Interviewer: The site on ATP synthase subunit delta from Metamycoplasma mixes greasy side chains with many charged ones. How can a minibinder cover the former while accommodating the latter?

The target sequence is: MYNINDLIYNWSFALFDLANDEGILKELTADVVKVIKVLKRNKRYLEILNSYNVDLDVKFQKIDEAFSGNNIHLINFIKLAAKAAVAKFLIQILVRFVEISNQKLNVKYGTIFTTIALDEVKVKEFESKISKKLNAKVILKNEIDPSLIAGIKIKIDDYVVENSISGYLNELKKSVIKK

The starting binder is: MSRSEFEDFKRDIRGELSRDFGSPSSGDLGDYLDPEERARAEQIFREVKADMREANAEDEEELERDYFRALQ

Co-folded model of the target and the binder:
């Protein structure tokens, strides 16, 4: 019996393995992120690529036309997904690839919640201090949470870092907010 | 899937990714879709092509925003 999670992992890790061995992981990940954005806006494109009514040659032509500005390994990966009839999972596969890539590259994306919008300078200060604490490159997006009574909440990679940094969050608030 | 089956799968995928897929033969969506379906498909193809052109021209700040969107 085929497991969807295994399919997503196997395909995404195969691309990661190639990108890592070729030394193009960072550059390929940037291309993949752009493709994810475009596909999320145009999910019916994947329905067409998965359709039995469209010849594979036509699918390959349309893939070349759309993605000619991207890395050849990514173009070939999309073609292979269409050929193997897994294009309907392509967004999930590519998102998983980005997650694996970010782990390897030690980059963490998080959100800093505040009651009042932070300016860019304050956000960069938080990024710098948290990056040093976590020994990772941390990139933050500020969002407003009116339900906060006072202070700041930071979530990085969803749940794990939030729980482990609650005491650190208090220290960080003291150092940044006072300025 | 066993560990050895996984390694075989990875090797197969990497082999296919290195393969030259060749030039597409001629083919037209009109052969496979009625006129309304063809028009919608061609519109989708034009939108994806245009969106990719814009995405590929983005600076690093725009790319960072795309990372946030992709991970949500």
């Amino acid at each position: 019996m085929y497991n969807i999670n295994d399919l997503i992992y196997n395909w995404s890790f195969a691309l990661f393995d190639l990108a890592n061995d070729e030394g193009i992981l960072k550059e390929l990940t940037a291309d993949v992120v752009k493709v994810i954005k475009v596909l999320k806006r145009n999910k019916r494109y994947l329905e067409i690529l998965n359709s039995y009514n469209v010849d594979l040659d036509v699918k390959f032509q349309k893939i070349d036309e759309a993605f000619s500005g991207n890395n050849i390994h990514l173009i070939n990966f999309i073609k292979l997904a269409a050929k193997a009839a897994v294009a309907k999972f392509l967004i999930q596969i590519l998102v998983r690839f980005v997650e694996i890539s970010n782990q390897k590259l030690n980059v963490k994306y998080g959100t800093i919640f505040t009651t009042i919008a932070l300016d860019e300078v304050k956000v960069k200060e938080f990024e710098s201090k948290i990056s040093k604490k976590l020994n990772a490159k941390v990139i933050l997006k500020n969002e407003i949470d009116p339900s906060l009574i006072a202070g700041i909440k930071i979530k990085i990679d969803d749940y794990v870092v939030e729980n482990s940094i609650s005491g650190y969050l208090n220290e960080l608030k003291k150092s940044v907010i006072k300025k | 899937m066993s560990r050895s089956e996984f390694e075989d799968f990875k090797r197969d995928i990497r082999g296919e990714l290195s393969r030259d897929f060749g030039s597409p033969s001629s083919g037209d969506l009109g052969d496979y879709l009625d006129p309304e379906e063809r028009a919608r498909a061609e519109q989708i193809f034009r939108e994806v092509k245009a969106d990719m052109r814009e995405a590929n021209a983005e600076d690093e700040e725009e790319l960072e925003r795309d990372y946030f969107r992709a991970l949500q």

Designer: We can follow that through substitutions in the binder. All structures and binding changes here come from prediction, not measurement.

Interviewer: What do F6L and D8Q do?

Designer: In the first helix, F6 rests on target Y9 and N10, while D8 has no stable partner. The variant ranks better and becomes the working design. L6 meets target F13 and A14, and Q8 stays free. Leucine may seat this helix better, though neither substitution is tested alone.

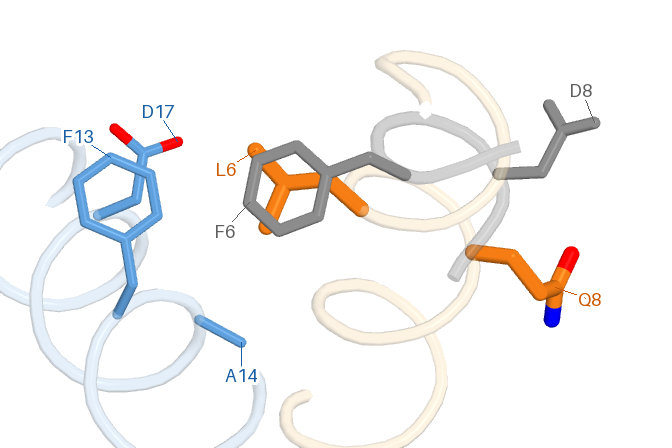
F6L and D8Q near target F13, A14 and D17, with old side chains gray, new ones orange and target residues blue. Only one of the repeated predictions is pictured each time, with dashes for its possible hydrogen bonds; some don't hold up in repeat predictions, and the text doesn't count them.

Interviewer: And M1N with A55Q?

Designer: M1, at the tip, touches target N10, and A55, in the third helix, touches target K34. Predicted binding diminishes sharply. No reliable pose emerges, so contacts cannot explain why.

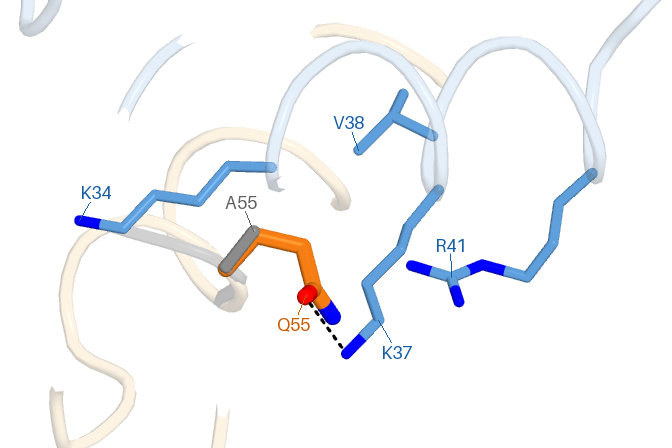
A55Q with target K34, K37, V38 and R41.

Interviewer: What about D51L, E58D and R69A?

Designer: D51 lies against target V38 and hydrogen-bonds to N42, loop residue E58 pairs with target K37, and R69 has no steady partner. This ranks far worse. The binder's placement is uncertain, but leucine cannot supply that hydrogen bond, and aspartate shortens the acid's reach.

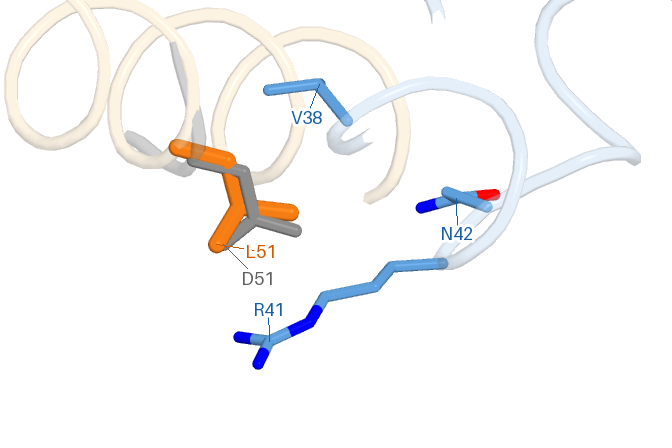
D51L with target V38, R41 and N42.

Interviewer: How do Y32W and F45P fare?

Designer: Loop residue Y32 touches target N53 and hydrogen-bonds to D55, while F45 nestles against target Y45, I48 and K62. The pair is predicted to diminish binding greatly. W32 keeps only target N53, and P45 loses target I48. Proline probably also strains the third helix.

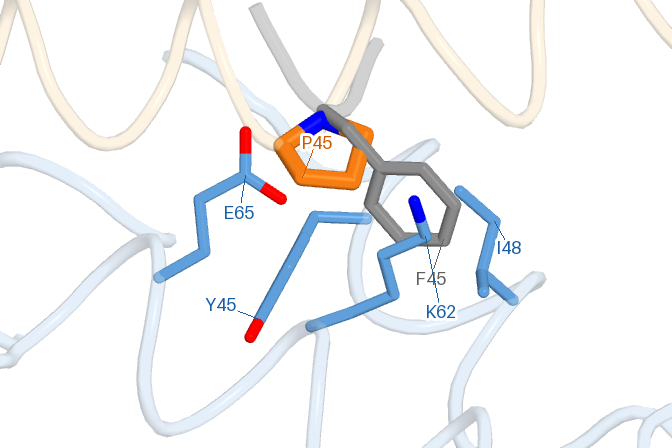
F45P with target Y45, I48, K62 and E65.

Interviewer: Suppose it is F45Y with F68L?

Designer: F45 has those same partners, and F68, in the fourth helix, lies on target strand residues Y109, G110 and K141. The variant ranks much worse. Without a dependable pose, I cannot separate the added hydroxyl from the lost ring.

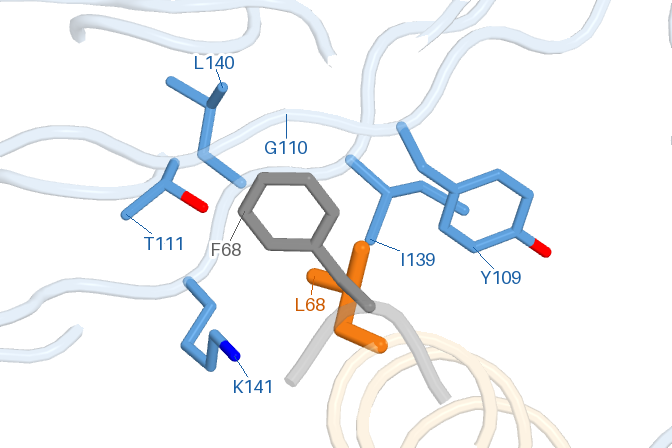
F68L with target Y109, G110, T111, I139, L140 and K141.

Interviewer: What happens with D20L and F21L?

Designer: D20, in the second helix, has no lasting contact, and loop residue F21 meets target F60. Together they are predicted to boost binding, and both join the working design. L20 grazes target K83 and L21 keeps F60. Such small contact changes leave the gain largely unexplained.

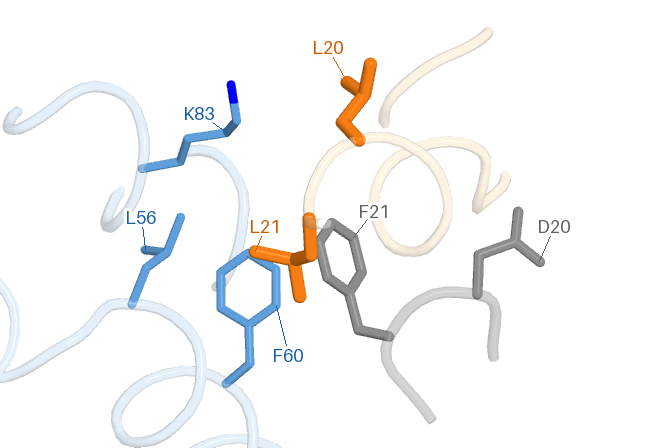
F21L and D20L with target L56, F60 and K83.

Interviewer: And L29I with M52K?

Designer: Loop residue L29 touches target V54 and V58, while M52 sits among target K34, V35, V38 and F67. This ranks far worse. I29 retains only target V54. K52 keeps target F67 and hydrogen-bonds to N70 and the S68 backbone, which probably cannot repay the lost nonpolar packing.

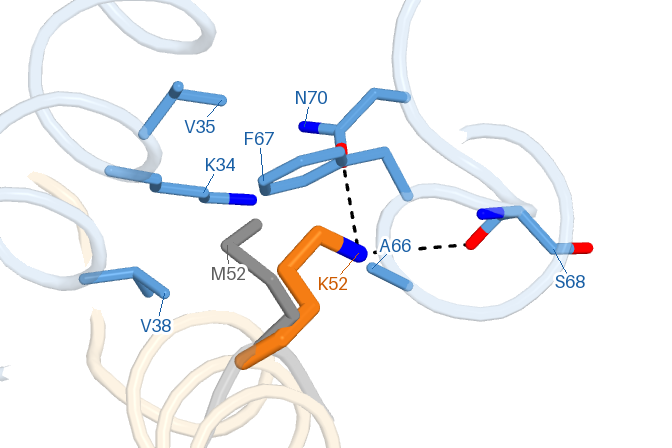
M52K with target K34, V35, V38, A66, F67, S68 and N70.

Interviewer: What of L21Q and V48L?

Designer: L21 leans on target F60, and V48, in the third helix, on target V38, N42 and Y45. The prediction is greatly diminished binding. Q21 leaves target F60 and just brushes N76, while L48 adds target A66 and F67. Polar glutamine may suit that aromatic neighbour poorly, or leucine may crowd its site.

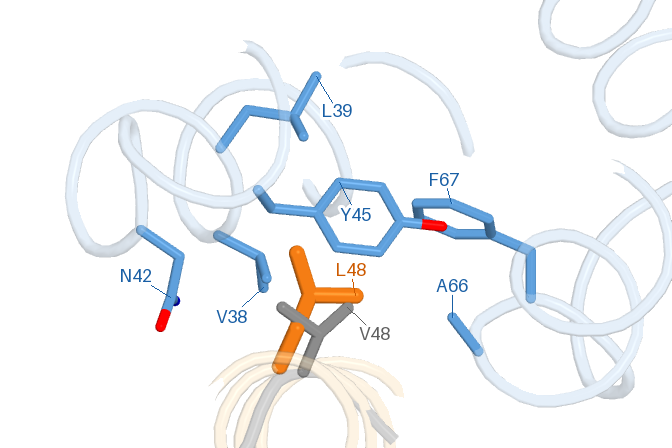
V48L with target V38, L39, N42, Y45, A66 and F67.

Interviewer: How about E64D, F68R and A70G?

Designer: In the fourth helix, E64 touches target I139, F68 the target strands, and A70 target I36. The trio ranks far worse. D64 keeps its partner, but R68 only skims target K141 and G70 loses contact. Neighbouring packing also fades, suggesting the helix loosens.

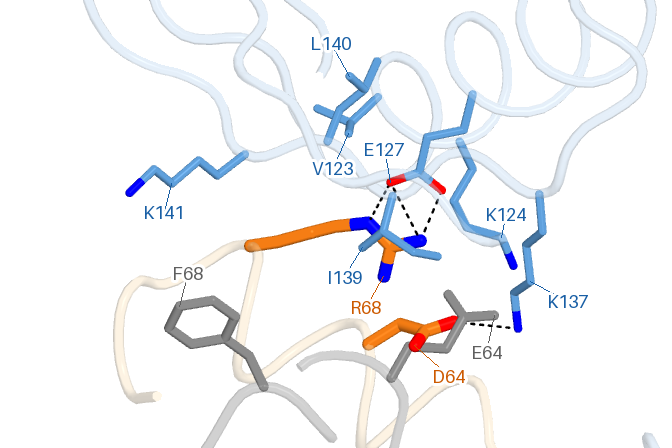
F68R and E64D with target V123, K124, E127, K137, I139, L140 and K141.

Interviewer: What do R14E and N56D bring?

Designer: R14, in the first helix, touches target L18 and forms a salt bridge with E22. N56, in the third, hydrogen-bonds to target N70. Binding is predicted to diminish substantially. D56 pairs with target K34, but E14 now faces target E22, and that repulsion plausibly costs more.

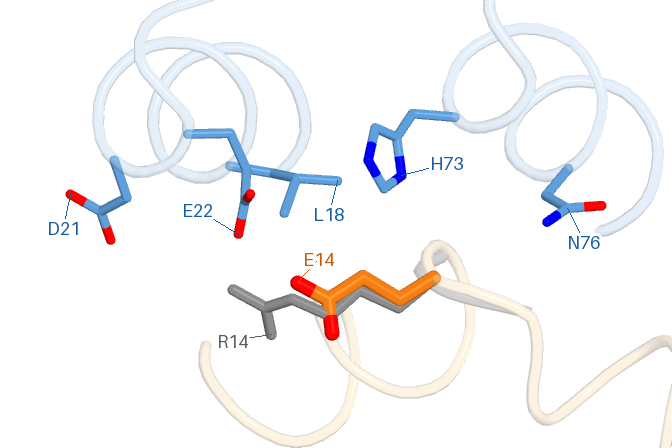
R14E with target L18, D21, E22, H73 and N76.

Interviewer: And K10R with L63R?

Designer: K10 lies on target L18 and bridges both D17 and D21, while L63, in the fourth helix, contacts target A30 and K34. This ranks much worse. R10 keeps only target D17, and R63 loses target A30 while putting positive charge beside K34. Either could hurt.

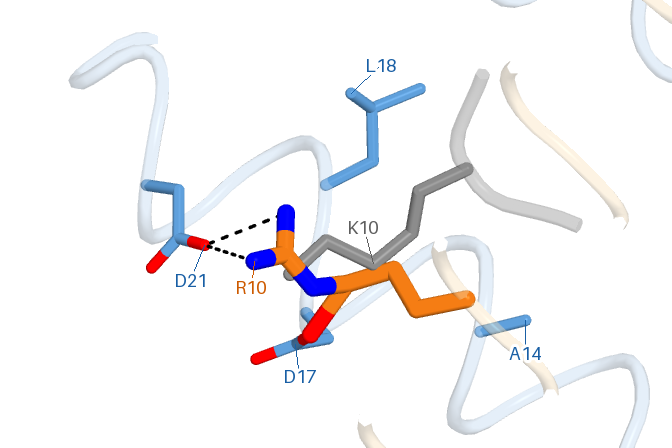
K10R with target A14, D17, L18 and D21.

Interviewer: What about V48A and F68Y?

Designer: V48 touches target V38, N42 and Y45, and F68 target Y109, G110 and K141. The variant is predicted to diminish binding steeply. A48 no longer reaches target V38, and Y68 holds only target Y109. Thinner packing at either site could be responsible.

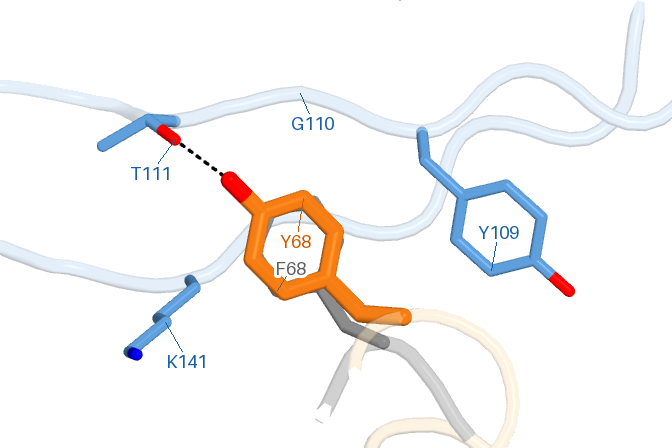
F68Y with target Y109, G110, T111 and K141.

Interviewer: And L21F, A55M and F68G?

Designer: L21 meets target F60, A55 target K34, and F68 the target strands. This ranks worse. F21 merely grazes target D57 and G68 has no steady contact, while M55 spreads over target K34, K37 and V38, perhaps offsetting some of the loss.

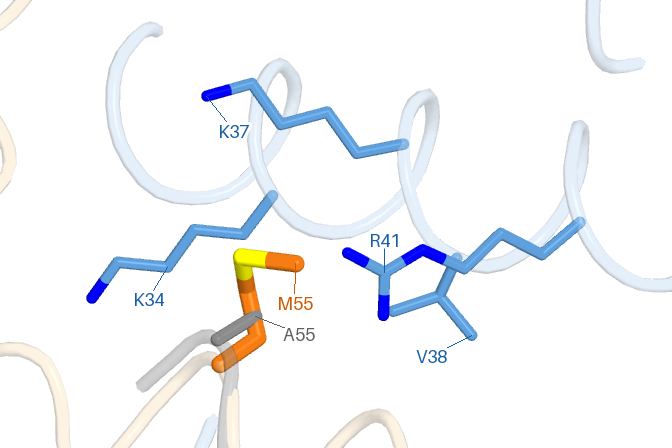
A55M with target K34, K37, V38 and R41.

Interviewer: How do E47Q, E64R and R65E fare?

Designer: E47 brushes target N42, E64 rests on target I139, and R65 grazes target E120. The variant ranks better, so all three enter the working design. Q47 still brushes target N42. R64 keeps target I139, bridges to E127 and hydrogen-bonds to the L140 backbone, while E65 pairs with target K141. Better charge matching is a likely reason.

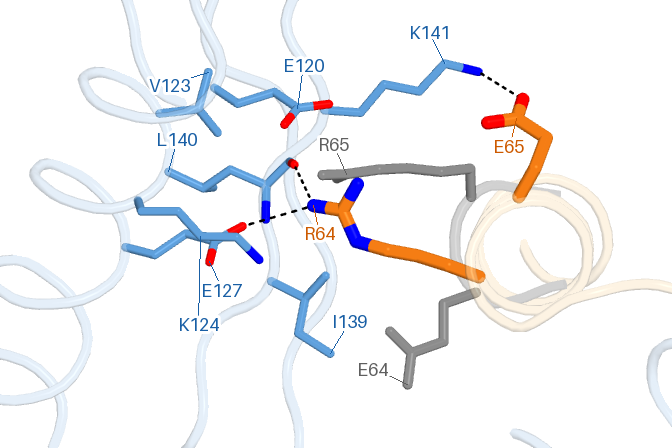
E64R and R65E with target E120, V123, K124, E127, I139, L140 and K141.

Interviewer: What happens with Y32E, E65V and F68Y?

Designer: Y32 hydrogen-bonds to target D55, E65 pairs with target K141, and F68 covers target Y109, I139, L140 and K141. The ranking is about level, and the working design stays. E32 touches target N53, V65 loses contact, and Y68 touches target K141 and hydrogen-bonds to T111. So the position 65 bridge looks dispensable, and tyrosine can be tolerated at 68. That casts suspicion on V48A earlier, although the backgrounds differ.

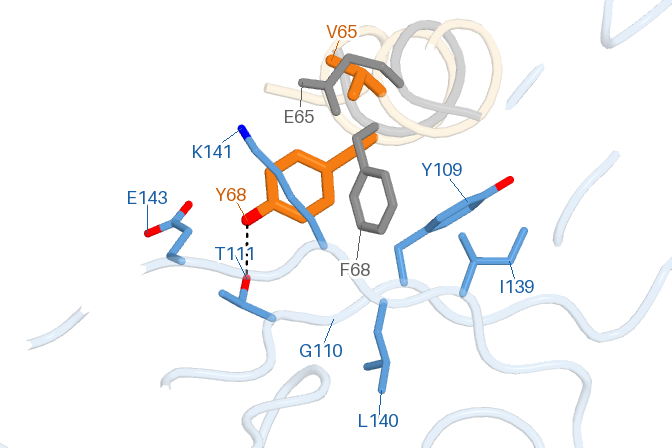
F68Y and E65V with target Y109, G110, T111, I139, L140, K141 and E143.

Interviewer: Which design comes out on top?

Designer: The one carrying F6L, D8Q, D20L, F21L, E47Q, E64R and R65E. It ranks far better than the start, with a confidently predicted interface.

Its sequence is: MSRSELEQFKRDIRGELSRLLGSPSSGDLGDYLDPEERARAEQIFRQVKADMREANAEDEEELREDYFRALQ

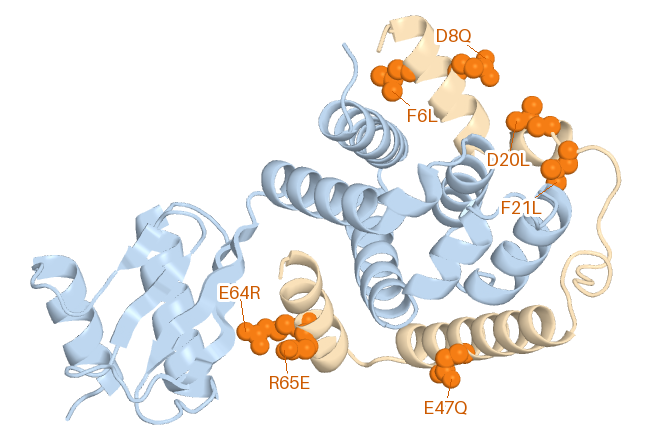
The final complex, with the target pale blue, the binder pale orange and side chains that differ from the start as orange spheres.

Interviewer: So what does this target want?

Designer: The predictions favor nonpolar packing edged with matched charges, though grouped substitutions make individual credit tentative. On the binder, that means leucines at 6, 20, 21, 29 and 63, with F45, V48 and M52 against the target patch around V38, Y45 and F67. Position 68 appears to suit an aromatic ring against the target strands.

For charge, they favor K10 and R14 facing target D17, D21 and E22, and R64 reaching target E127. Avoid like charges face to face, proline or glycine in the contacting helices, polar replacements at 21 or 52, and resizing V48.